Client: What is the target, and where is the site?

Consultant: It is bS20, a protein of the bacterial small ribosomal subunit. The site is mostly helical, mixing small nonpolar residues with charged ones.

Client: Here is the target: MANHKSAEKRNRQSQDRRIRNRINRTRMRNAIKAVDAAIVEGSQETAQELLMKAVPVIAKTASKGTIHKKNASRKVSRLTKRVNKMQVVA

And the starting nanobody, numbered sequentially along its chain: QVQLQESGGGLVQPGGSLRLSCAASGDISSILRVGWYRQAPGHQRELVAVKTSRGRIRYTESVKGRFTISRDNARKMVYLQMNSLKPEDTAVYYCNAHRLSENEGGFTLSIYWGQGTQVTVSS

Consultant: Every structure and effect I describe is computed, not measured.

Client: The first trial changes arginine 33 to aspartate in CDR1, with phenylalanine 107 to valine and leucine 109 to phenylalanine in CDR3. What happens?

Consultant: The predicted effect is strongly negative. Originally, Arg33 pairs with target Glu41, while Phe107 and Leu109 cover target Ala34. Charge repulsion may contribute, but the variant has no reliable pose to interpret.

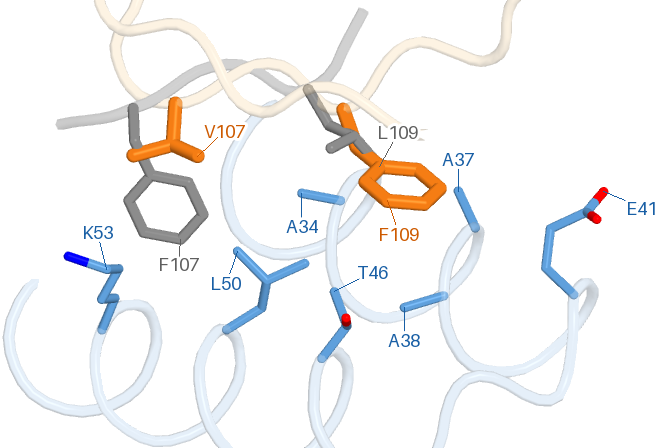
Phenylalanine 107 to valine and leucine 109 to phenylalanine near target Ala34 and Leu50, with old side chains gray, new ones orange and target residues blue. Only one of the repeated predictions is pictured each time, with dashes for its possible hydrogen bonds; only those that persist from model to model count as bonds in the text.

Client: And glutamate 104 to tryptophan, glycine 105 to leucine and phenylalanine 107 to leucine, all in CDR3?

Consultant: This comes out ahead in the prediction and becomes the incumbent. The pose shifts: Trp104 adds nonpolar contact with target Ile23, and Leu105 makes a backbone hydrogen bond to target Asn30. Those gains may outweigh the narrower coverage by Leu107.

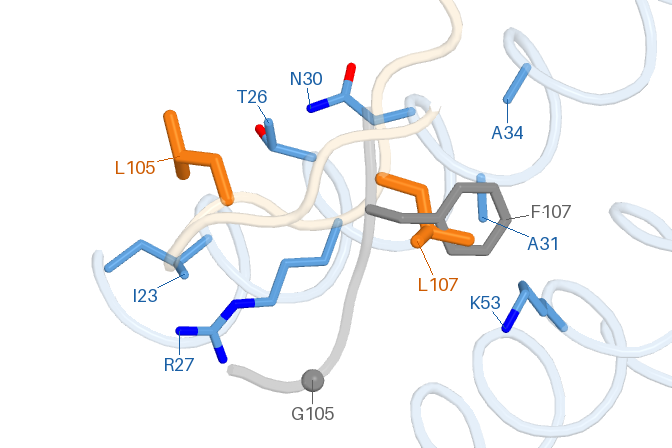
Phenylalanine 107 to leucine and glycine 105 to leucine near target Asn30 and Ala31.

Client: What about leucine 32 to proline in CDR1?

Consultant: By the model, it is far less likely to bind. Leu32 only grazes the target and Pro32 makes no lasting contact, so proline's backbone restriction may be distorting the loop.

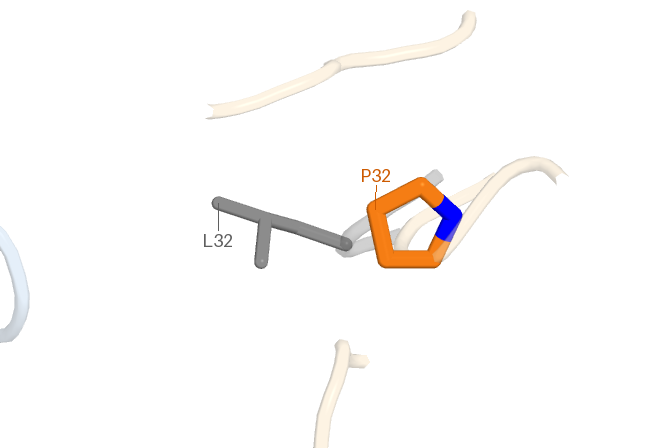
Leucine 32 to proline, with the old binder overlaid on the new pose.

Client: Arginine 33 to asparagine, with isoleucine 111 to leucine in CDR3?

Consultant: The prediction is essentially unchanged, so the incumbent stays. Position 33 trades a hydrogen bond to target Ser43 for one to Thr46, and either side chain at 111 rests against target Glu41.

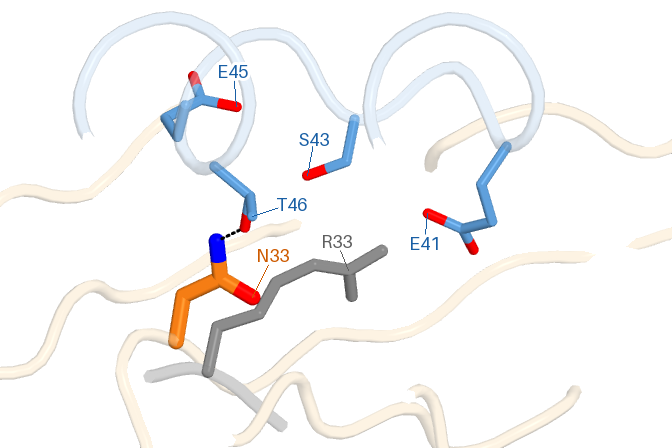
Arginine 33 to asparagine near target Ser43 and Thr46.

Client: In CDR2, arginine 58 to glutamine and tyrosine 59 to leucine?

Consultant: They are predicted to impair binding. Arg58's faint contact with target Glu45 disappears, and neither residue at 59 engages the target. Losing positive charge near that glutamate could matter.

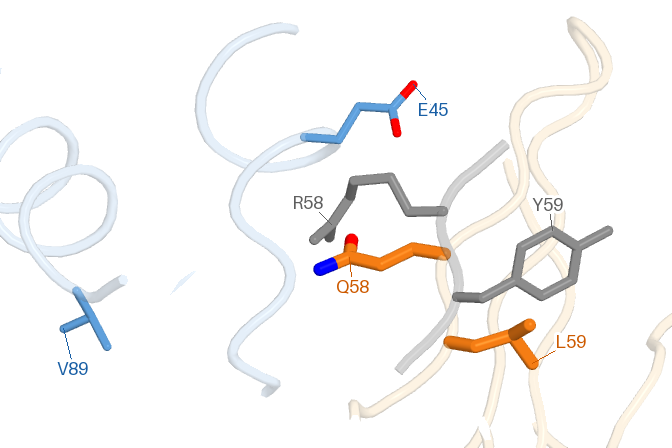
Arginine 58 to glutamine and tyrosine 59 to leucine near target Glu45 and Val89.

Client: Tyrosine 59 to phenylalanine, glycine 106 to serine and leucine 107 to histidine?

Consultant: That comes out behind in the prediction. Positions 59 and 106 contribute little contact either way. His107 keeps target Ala31 but loses Lys53, and its polar ring may suit this greasy patch poorly.

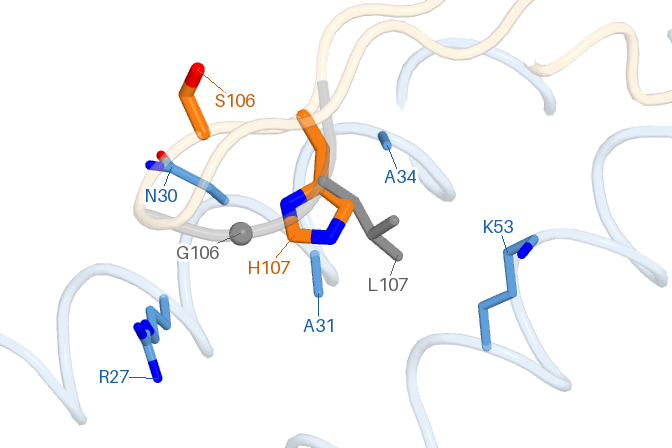
Leucine 107 to histidine and glycine 106 to serine near target Asn30, Ala31 and Lys53.

Client: Leucine 107 to phenylalanine alone?

Consultant: It is predicted to boost binding and is carried forward. Beyond target Ala31 and Lys53, the restored ring reaches Ala34, Leu50 and Ala54; small alanines probably leave room for a broad hydrophobic group. Binder Glu102 also regains its salt bridge with target Lys53.

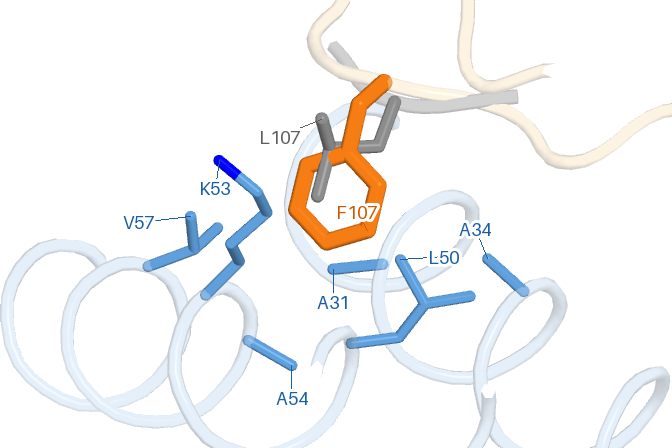
Leucine 107 to phenylalanine among target Ala31, Ala34, Leu50, Lys53 and Ala54.

Client: Arginine 58 to histidine, with histidine 98 to asparagine and isoleucine 111 to tyrosine in CDR3?

Consultant: The predicted effect is negative. Position 58 loses the salt bridge it now has with target Glu45, and Asn98 gives up target Thr46. Tyr111's new hydrogen bonds to target Glu41 and the Ala37 backbone apparently cannot compensate.

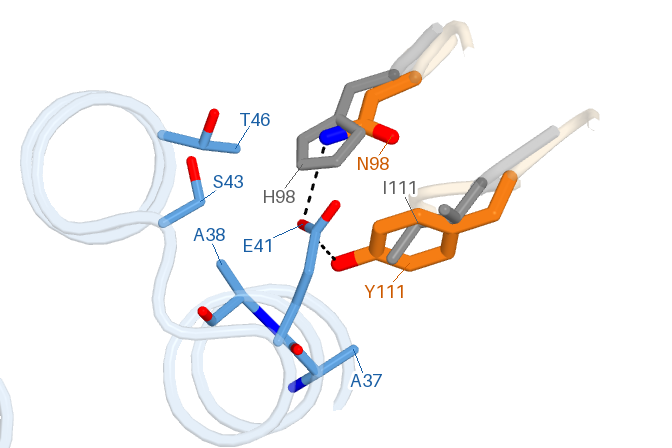
Isoleucine 111 to tyrosine and histidine 98 to asparagine near target Ala37, Glu41 and Thr46.

Client: Leucine 105 to glycine?

Consultant: That is predicted to diminish binding sharply. The backbone hydrogen bond to target Asn30 goes, binder Trp104 leaves target Ile23, and binder Leu109 leaves target Ala37 and Ala38. Glycine's flexibility plausibly unsettles the whole loop.

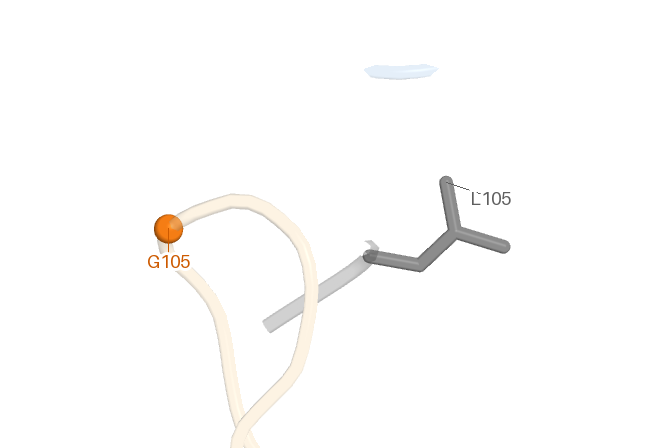
Leucine 105 to glycine, with the old binder overlaid on the new pose.

Client: Arginine 54 to lysine in CDR2, with histidine 98 to tyrosine?

Consultant: The prediction stays about level, and neither is kept. Either residue at 54 just brushes target Glu49. Tyr98 exchanges histidine's hydrogen bonds to target Glu41 and Thr46 for packing that also includes Ser43, perhaps an even trade.

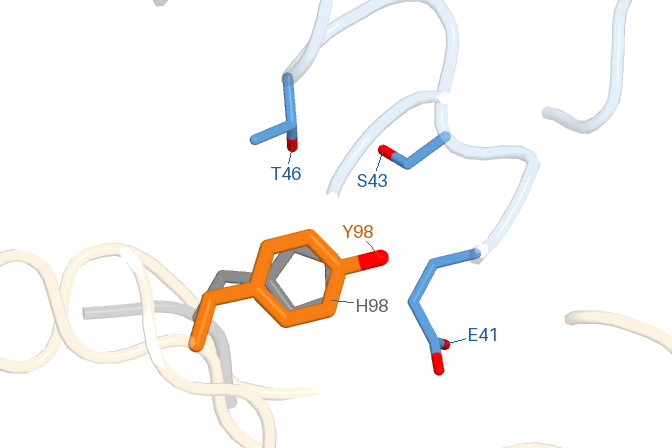
Histidine 98 to tyrosine beside target Glu41, Ser43 and Thr46.

Client: Arginine 54 to lysine again, with serine 101 to asparagine in CDR3?

Consultant: This pair is more likely to bind, by the model, and takes over as incumbent. The contacts do not explain why: Lys54 still only skims target Glu49, and neither residue at 101 holds a contact.

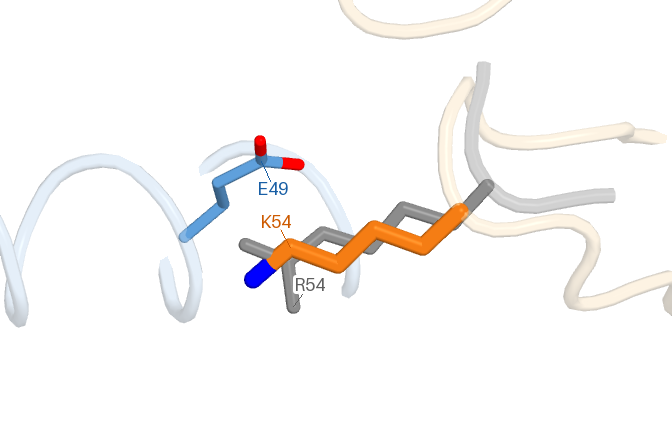
Arginine 54 to lysine near target Glu49.

Client: Tryptophan 104 to aspartate and leucine 109 to valine?

Consultant: They come out far behind in the prediction. Asp104 keeps the backbone hydrogen bond to target Arg27 but loses Ile23. The shorter Val109 retains target Leu50 while losing Ala34, Ala38 and Thr46. Reduced hydrophobic coverage is the likely cost.

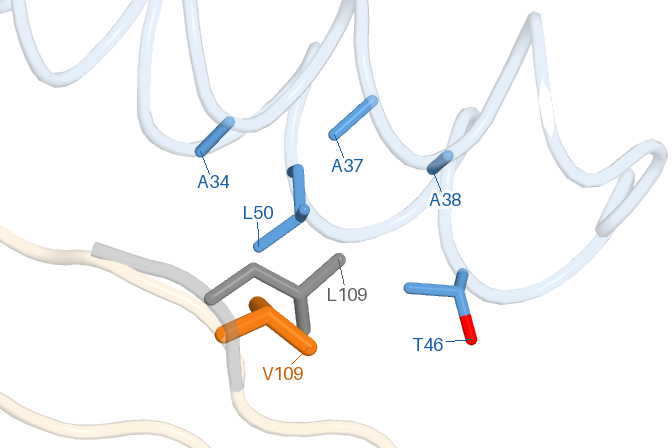
Leucine 109 to valine near target Ala34, Ala38, Thr46 and Leu50.

Client: Arginine 58 to asparagine, with asparagine 96 to glycine and isoleucine 111 to phenylalanine in CDR3?

Consultant: The predicted effect is heavily negative. Phe111 adds contact with target Ala37, but Asn58 loses the salt bridge to target Glu45. Gly96 loses a light touch on target Glu41, and binder His98 stops hydrogen bonding there. The cause cannot be pinned to one substitution.

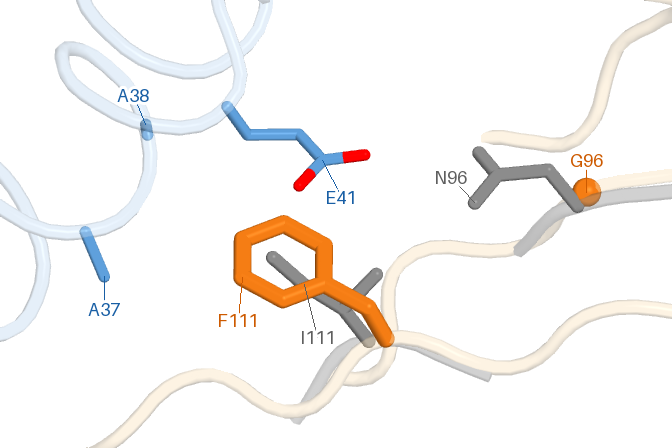
Isoleucine 111 to phenylalanine and asparagine 96 to glycine near target Ala37 and Glu41.

Client: Leucine 32 to phenylalanine and asparagine 96 to proline?

Consultant: Together they are predicted to impair binding severely. Position 32 moves from target Leu50 to Thr46, Pro96 makes no stable contact, and binder His98 loses its hydrogen bond to target Thr46. Proline may strain the base of CDR3.

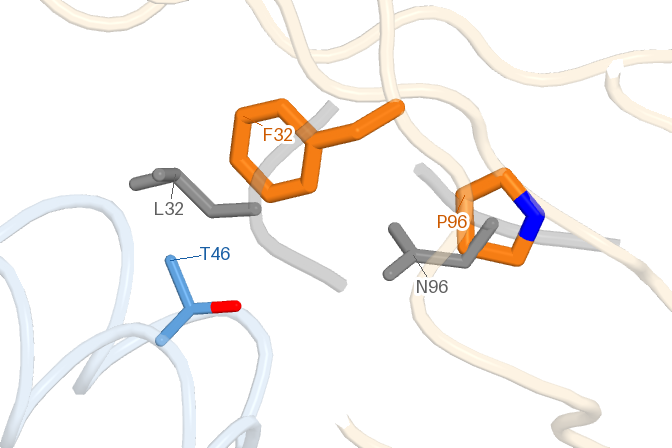
Leucine 32 to phenylalanine and asparagine 96 to proline near target Thr46, with the old binder overlaid on the new pose.

Client: Leucine 32 to isoleucine and histidine 98 to tyrosine?

Consultant: These are predicted to improve binding, and both join the incumbent. Tyr98 again spreads across target Glu41, Ser43 and Thr46, while Ile32 leaves target Leu50 and merely grazes Thr46. Tyrosine came in an earlier, neutral pair, so the gain may depend on its neighbors.

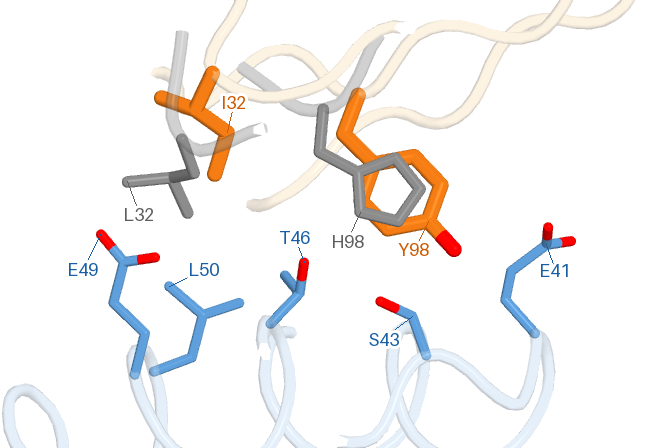
Histidine 98 to tyrosine and leucine 32 to isoleucine near target Glu41, Thr46 and Leu50.

Client: Arginine 33 to valine, with leucine 100 to histidine and leucine 105 to methionine in CDR3?

Consultant: The design is much less likely to bind, by the model. Val33 replaces a hydrogen bond to target Ser43 with packing against Glu45 and Thr46. His100 still meets target Lys53, and Met105 keeps target Thr26 and Asn30. The lost polar contact may matter, but hardly explains so large a drop.

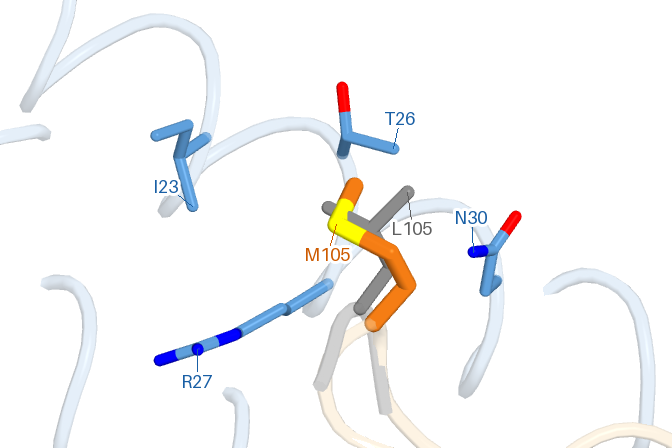
Leucine 105 to methionine near target Thr26 and Asn30.

Client: Which design is best overall, and what does this target want?

Consultant: The best carries Ile32, Lys54, Tyr98, Asn101, Trp104 and Leu105, with Phe107 restored. It comes out far ahead of the start in the prediction, with a confidently modelled interface: QVQLQESGGGLVQPGGSLRLSCAASGDISSIIRVGWYRQAPGHQRELVAVKTSKGRIRYTESVKGRFTISRDNARKMVYLQMNSLKPEDTAVYYCNAYRLNENWLGFTLSIYWGQGTQVTVSS

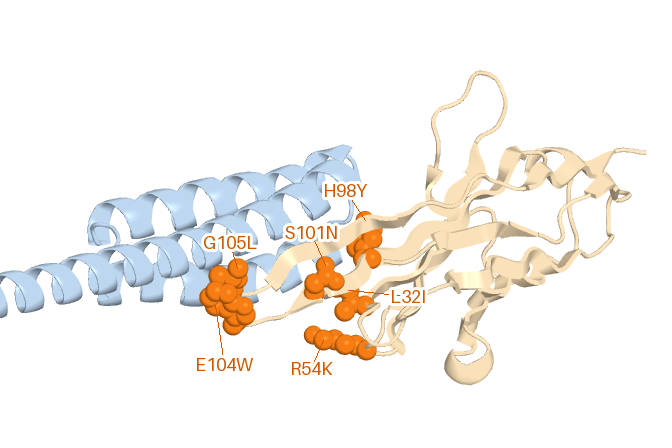
The final complex, target pale blue and binder pale orange, with side chains that differ from the start as orange spheres.

The predictions favor a hydrophobic CDR3 laid along the target's helices. The clearest evidence is for an aromatic ring at binder 107, over the alanines and Leu50, and for leucine over glycine at 105, beside target Thr26 and Asn30. Support from combined substitutions extends to Trp104 against target Ile23, a full-length Leu109 over target Ala34 and Ala38, and Tyr98 across target Glu41 and Thr46.

Around that core, the modelled interface pairs opposite charges: binder Arg56 and Arg58 with target Glu45, binder Lys54 with target Glu49, and binder Glu102 with target Lys53. Binder 33 appears to suit a hydrogen bond donor near target Ser43 or Thr46.

The predictions disfavor proline at binder 32, glycine at 105 and shrinking Phe107. Replacing Arg58 or Asn96 also accompanies a predicted loss every time, though always alongside other substitutions.